A minibinder against a bacterial NifU N-terminal domain protein

The starting design was a helical, 92-residue minibinder set against a bacterial NIF system FeS cluster assembly NifU N-terminal domain-containing protein. All structures and changes in binding described here were computed, not measured.

Target: MYQQLIIDHNQNPRNFHEITDASHHADGQNPLCGDELSVFINEKDGVIIDIAFMGTGCAISKASASIMTSTLKGMTVDEAKTLFEKFHILATTGESAEDLGKLAVLGGVHKYPSRVKCATLAWHTFQGAMNNSQGIIKTE

Starting design: DEKLVESILKAIDKILKASGNPEENYRRFFDYLSIFFIFDSEDKELAEKVFNPEDNFKKFLKDEKFKEILKKIIKKNPEIFKFILELLKKEQ

In silico complex, binder last:
């Protein structure tokens, strides 16, 4: 059952730690449900060598961040940006793509606008981290 | 089946009262429920209101409309509720 993957990543989140001296970092917040998370990235020559997150929030936001970090580790930044575009389409419309892998389990959020914010918070925070954004990234 | 719905409601109440933080237990229960995406189209707007994490516990304690929504959802999806109850037992 696809919900088992979401539950697993919520109960046993991957890459759930800080990275000391990360090359990129951002904090994100979903003010509607109180989700807060930080994304830490070590990037070199356009490759995501390491990525991690910390935070508090709902099962969907934590699972989304856990799956995101597991998926993006070892990718190029350009590949990660393309994947985010596909994930955003899944999360907002329900249309999936073949290369979403485990991310496809989050497709049901498209039915519930507040859950879309939970599912995309980690990805917007990642984007903010890669852009060296100052301040808190918000999903609105 | 009305008896099954009442049995599940009693089990939810028992598990949510079993620890010292009922507000957190209610929050956790609905957090798991949200994973299953089980509200149909006529319940969407109400589901969005129900899953507001800051007010949900207080609303559940006092809101008869919410209790009726919960009964409706349980009747349609009793297996999902039994599964969530098992998950919560393991956490406590």
């Amino acid at each position: 059952m696809y919900q088992q993957l979401i539950i697993d990543h919520n109960q046993n989140p991957r890459n759930f730690h800080e990275i000391t001296d990360a090359s990129h970092h951002a904090d994100g917040q979903n003010p509607l449900c109180g989700d807060e998370l930080s994304v830490f990235i070590n990037e070199k020559d356009g490759v995501i060598i390491d990525i991690a997150f910390m935070g508090t929030g709902c099962a969907i936001s934590k699972a989304s961040a856990s799956i995101m970090t597991s998926t993006l580790k070892g990718m190029t930044v350009d590949e990660a940006k393309t994947l985010f575009e596909k994930f955003h389409i899944l999360a907002t419309t329900g249309e999936s793509a073949e290369d979403l892998g485990k991310l496809a389990v989050l497709g049901g959020v498209h039915k519930y606008p507040s859950r879309v914010k939970c599912a995309t918070l980690a990805w917007h925070t990642f984007q903010g981290a890669m852009n060296n954004s100052q301040g808190i990234i918000k999903t609105e | 089946d009305e008896k099954l719905v009442e049995s599940i409601l009693k089990a939810i109440d028992k598990i949510l009262k079993a620890s010292g933080n009922p507000e957190e237990n209610y929050r956790r229960f609905f957090d798991y429920l949200s994973i299953f995406f089980i509200f149909d189209s006529e319940d969407k707007e109400l589901a969005e209101k129900v899953f507001n994490p800051e007010d949900n516990f207080k609303k559940f304690l006092k809101d008869e409309k919410f209790k009726e929504i919960l009964k409706k959802i349980i009747k349609k999806n009793p297996e999902i509720f039994k599964f969530i109850l098992e998950l919560l037992k393991k956490e406590q």

On binder helix 2, Asp31 lay against the target's Cys58 and Ala59 and hydrogen-bonded to the Ala59 backbone, while Ile35 and Phe36 met the target's N-terminal helix. Binder helix 3 ran past target residues Lys111 to Arg115, and helix 6 reached target Ile7.

The first design carried F83A, trimming a helix 6 ring that rested on target Ile7. This was predicted to be damaging. Ala83 made no lasting contact, probably because a methyl group was too short to reach.

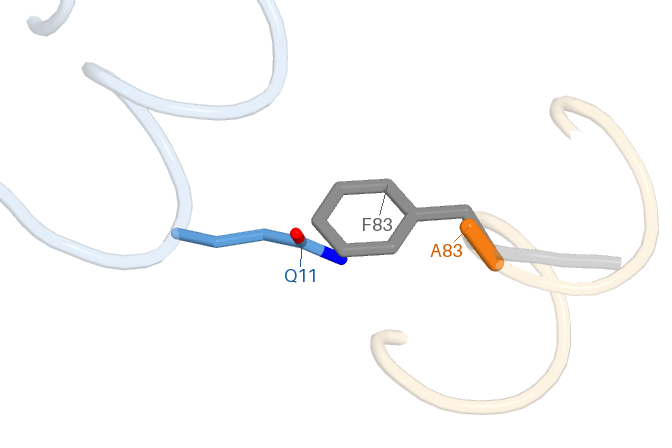
F83A near target Gln11, with the old binder overlaid on the new pose, the old side chain gray, the new orange and target residues blue. In every panel, a dashed line is a polar contact in that particular model; the discussion ignores those that don't recur across predictions.

Next came R28N, F36Q, P53E and F83V. Arg28 had grazed target Asn10, Phe36 had covered Gln3 and Ile7, Phe83 had shared Ile7, and Pro53, in a loop, had no regular partner. The combination was predicted to be strongly damaging. No reliable binding arrangement emerged, perhaps because both rings beside Ile7 were gone.

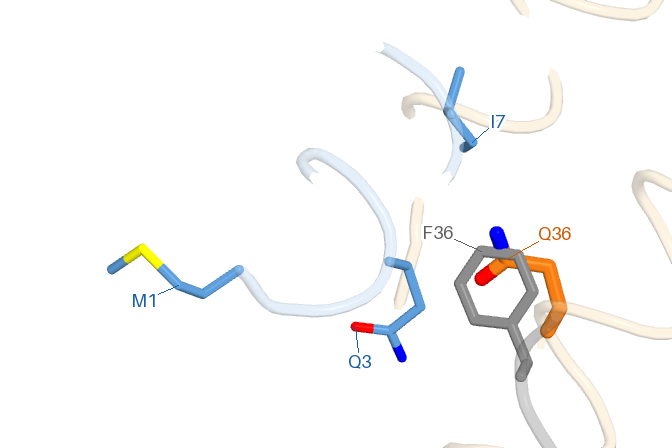
F36Q with target Met1, Gln3 and Ile7.

F39I and E48D, again on the starting design, replaced a ring without steady contacts and a glutamate hydrogen-bonded to target Ser114. The pair was predicted to be damaging. Asp48 kept that bond, binder Asn52 also bonded to Ser114, and the Ile39 backbone bonded to target Tyr112. However, binder Leu87 left target Ile7, and the lost packing may have outweighed these polar gains.

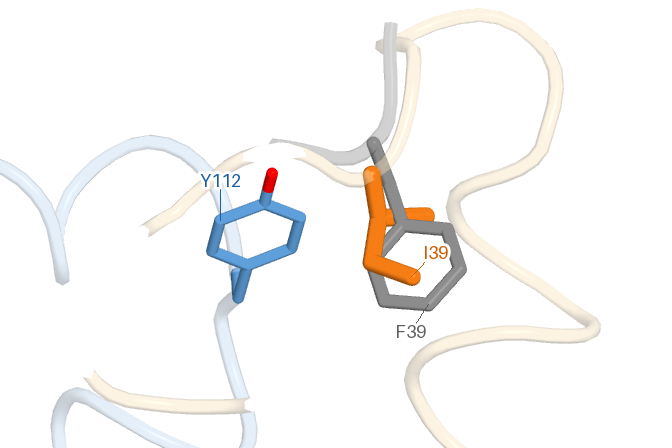
F39I with target Tyr112.

Another design combined F37V, E48M, F51Y and L87Q. The old residues had, respectively, brushed target Tyr112, bonded to Ser114, leaned on Arg115 and covered Ile7. The predicted effect was damaging. The binder could not be placed with confidence, which left the cause open, although a methionine side chain is a poor stand-in for a hydrogen-bonding carboxylate.

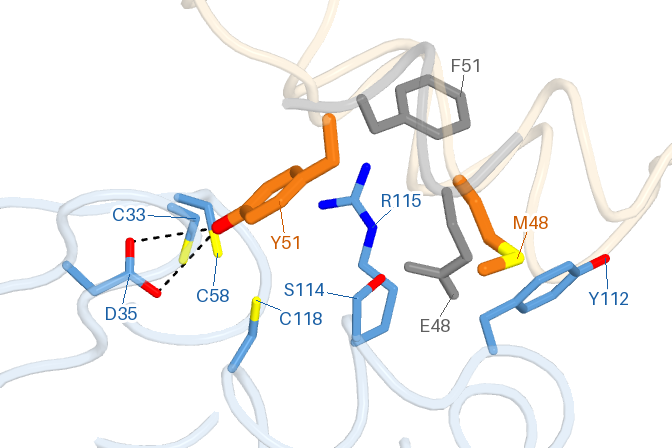
F51Y and E48M amid target residues including Tyr112, Ser114 and Arg115.

D31E lengthened the aspartate bonded to target Ala59, while F36Q replaced the ring over Gln3 and Ile7. Together they were predicted to be damaging, and the starting design stayed ahead. The pose was uncertain, but the extra methylene may have misplaced the carboxylate, or glutamine may have suited Ile7 poorly.

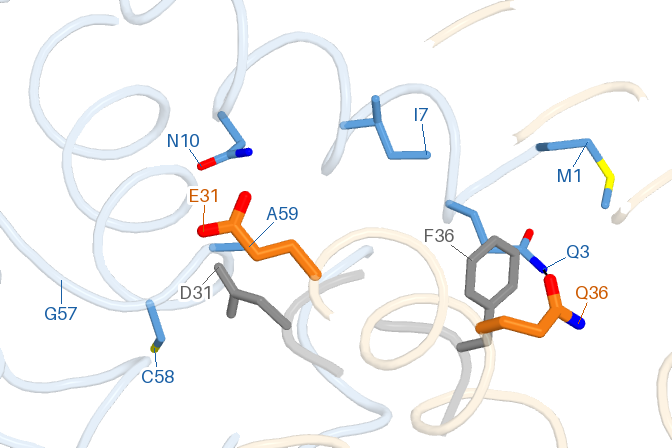
D31E and F36Q with target Gln3, Ile7, Cys58 and Ala59.

I35V, K44P, A47T and F51I followed. Ile35 had touched target Gln3, Ile6 and Ala59, Lys44 had lain along Lys111 and Tyr112, Ala47 had no stable contact, and Phe51 had met Arg115. This set was predicted to be advantageous and became the best design so far. Val35 kept Gln3 and Ile6, and Pro44 only skimmed Tyr112. Thr47 and Ile51 both packed against Tyr112, and Ile51 also held Arg115, adding a hydrogen bond from its own backbone. Better packing around the tyrosine plausibly helped, though no substitution was tested alone.

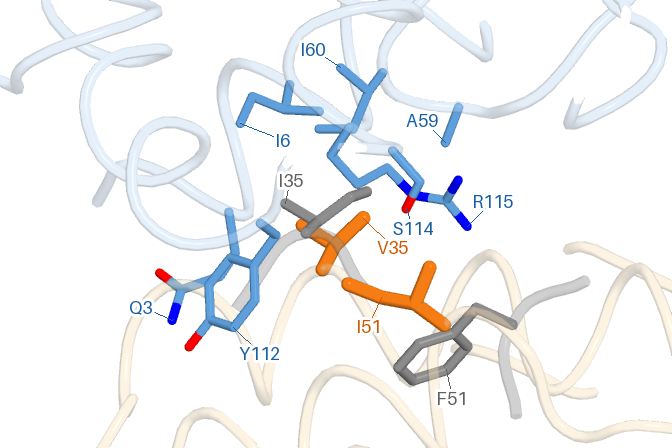
I35V and F51I with target Gln3, Ile6, Tyr112 and Arg115.

On that background, D31F replaced the aspartate at target Cys58 and Ala59, and F83V shrank the ring on Ile7. They were predicted to be severely damaging, and no dependable pose was found. A phenyl ring cannot reproduce aspartate's hydrogen bond, which may explain part of the loss.

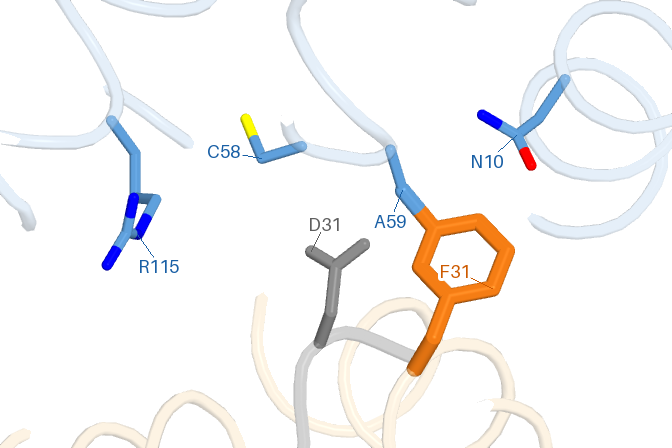
D31F with target Asn10, Cys58, Ala59 and Arg115.

F39Y and L87I were then paired. By now Phe39 sat among target Tyr2, Gln3, Ile6 and Gly108, while Leu87 touched Ile7 and Gln11. Predicted to be advantageous, the pair was carried forward. Tyr39 kept the ring's packing and added hydrogen bonds to the backbone of target Val105 and Gly108. Ile87 retained only Gln11, and binder Tyr32 settled against target Ala59. The new hydroxyl probably satisfied backbone groups beside the ring, though L87I may also have contributed.

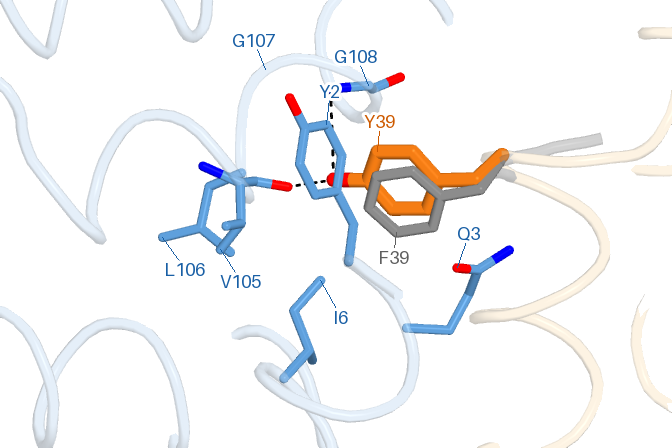
F39Y with target Tyr2, Gln3, Ile6, Val105 and Gly108.

The next design carried V35I, Y39P, T47V and E48D. Val35 had contacted target Gln3 and Ile6, Tyr39 had bridged the N-terminal helix and Gly108, Thr47 had pressed on Tyr112, and Glu48 had only grazed Tyr112 and Pro113. The changes were predicted to be highly damaging and gave no trustworthy placement. Proline removed both ring and hydroxyl and may have distorted helix 2.

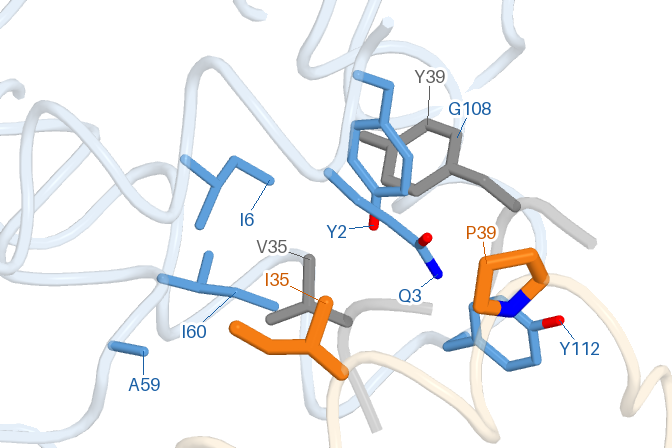
Y39P and V35I with target Tyr2, Gln3, Ile6 and Gly108.

F83L alone exchanged the ring on target Ile7 for a branched aliphatic chain. It was predicted to be advantageous, giving a new best design so far. Yet Leu83 made only glancing contact with Ile7, and binder Ile51 lost its backbone bond to target Arg115, so the contacts did not explain the gain.

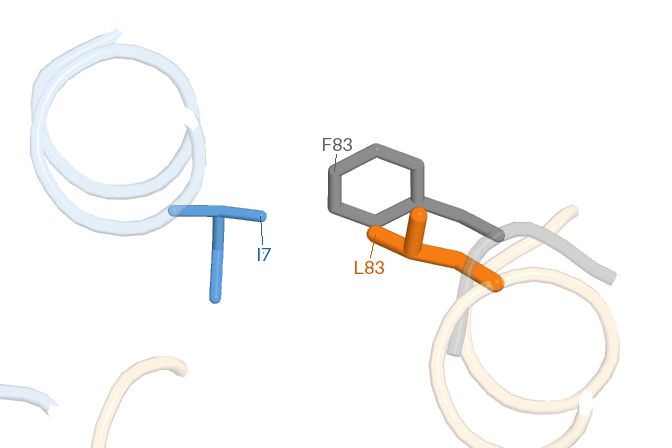
F83L with target Ile7.

F36V shortened a residue resting on target Gln3, and I80L altered one with no persistent contact. In combination they were predicted to be damaging. Leu80 reached target Gln3, Gln4 and Ile7, and other contacts formed elsewhere, but Val36 scarcely met Gln3 and binder Tyr32 left target Ala59. The helix 2 contacts may have mattered more than those gained.

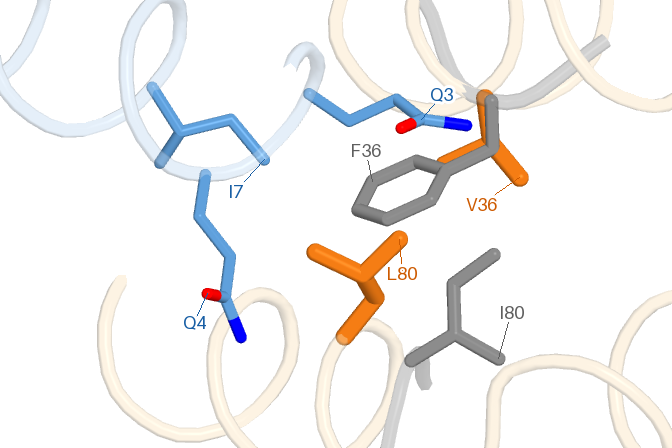
I80L and F36V with target Gln3, Gln4 and Ile7.

D31N, F36I, P44S and L83N came together. Asp31 by now formed a salt bridge with target Arg115, besides holding Cys58 and Ala59. Phe36 lay on Gln3, while Pro44 and Leu83 brushed Tyr112 and Ile7, respectively. The predicted result was strongly damaging. Asn31 preserved the Ala59 hydrogen bond but not the salt bridge, Ile36 hardly reached Gln3, and Tyr32 again left Ala59. Losing the charge was one plausible cause.

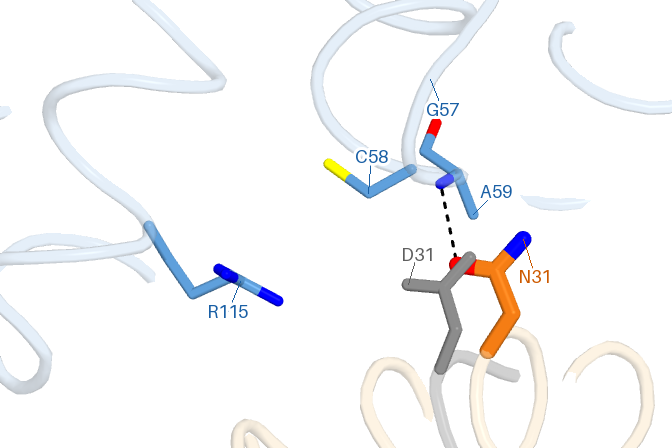
D31N with target Gly57, Cys58, Ala59 and Arg115.

Y32E, F36L, E48A and L83Q made up another design. Tyr32 had hydrogen-bonded to target Asn10 and Gln11 and touched Ala59, Phe36 had covered Gln3, and Glu48 and Leu83 had made only marginal contacts. These substitutions were predicted to be very damaging. The binder shifted, and although Ala48 met target Tyr112, the other three new residues had no firm partners. Stripping aromatic and hydrophobic surface probably loosened that side of the interface.

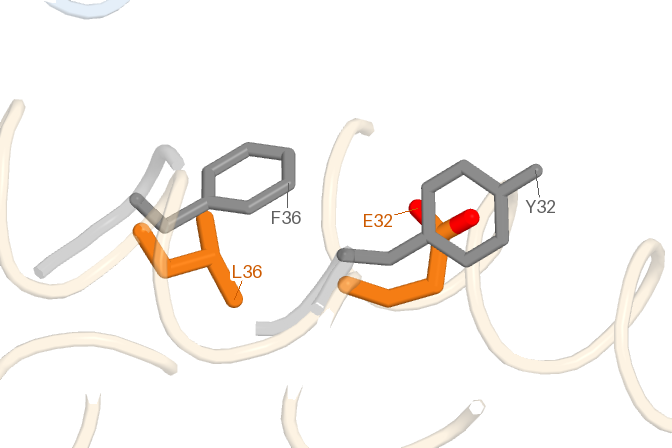
Y32E and F36L, with the old binder overlaid on the new pose.

V35I, Y39F, T47A and F66K changed the valine on target Gln3 and Ile6, the tyrosine bonded to Val105 and Gly108, the threonine on Tyr112, and a helix 5 ring without regular target contacts. This design was predicted to be severely damaging. Ile35 touched more of the target, but Phe39 lacked the hydrogen bonds, Ala47 barely reached Tyr112, and binder Ile51 came away from Tyr112 and Arg115. These losses likely contributed, and Lys66 might also have disturbed the fold.

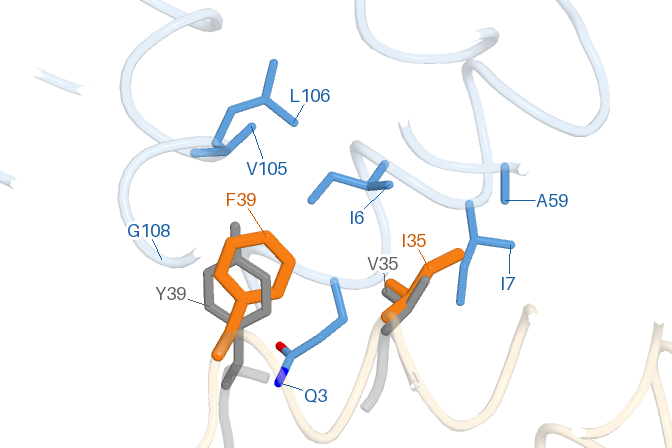
Y39F and V35I with target Gln3, Ile6, Val105 and Gly108.

F36V, at the ring on target Gln3, was tried again with L85I, at a position without steady contact. The prediction was damaging. Val36 again only skimmed Gln3, even as binder Ile51 regained its bond to target Arg115 and Ile80 met Gln4. Both valine designs suggested that position 36 needed more bulk, though neither isolated it.

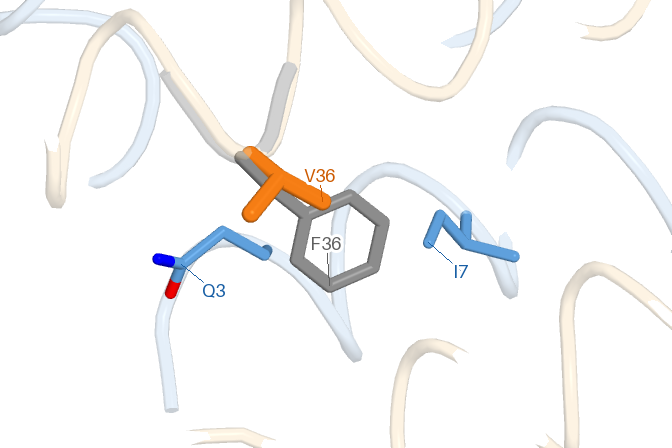
F36V with target Gln3 and Ile7.

R28K replaced a helix 2 arginine that had no sustained contact with the target. It was predicted to be strongly damaging. Lys28 kept the charge and likewise found no partner, so the contacts offered no explanation.

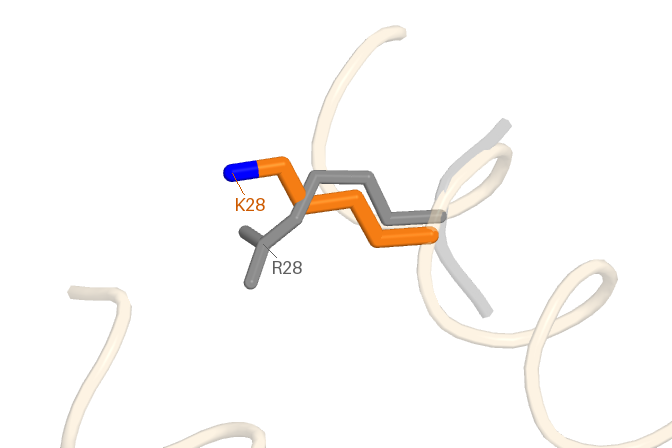
R28K on the binder.

The best design overall was the one completed by F83L, which also carried I35V, F39Y, K44P, A47T, F51I and L87I. It had a confidently modelled interface and was predicted to bind far better than the start.

Final design: DEKLVESILKAIDKILKASGNPEENYRRFFDYLSVFFIYDSEDPELTEKVINPEDNFKKFLKDEKFKEILKKIIKKNPEIFKLILEILKKEQ

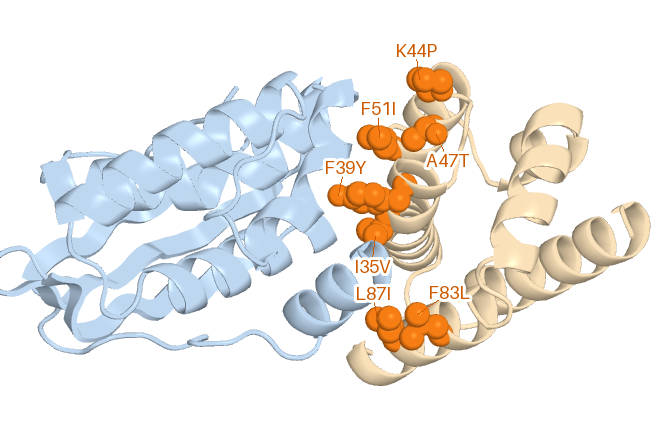
The final complex, with the target pale blue, the binder pale orange and side chains that differ from the start as orange spheres.

For this target, the predictions favored an interface carried mainly by binder helix 2. That meant aspartate at 31 for the target's Ala59 backbone and Arg115, tyrosine at 32 for Asn10 and Gln11, and tyrosine at 39 to pack by Ile6 while bonding to the Val105 and Gly108 backbone. A compact Val35, an aromatic Phe36 and a hydrogen-bonding Asp40 surrounded target Gln3. The branched Ile38, Thr47 and Ile51 packed around target Tyr112, while helix 6 did best with aliphatic Leu83 and Ile87. The predictions argued against alanine at 83 and lysine at 28 and, less directly because substitutions came in groups, against replacing Asp31, removing the rings at 32 and 36, or losing the hydroxyl at 39.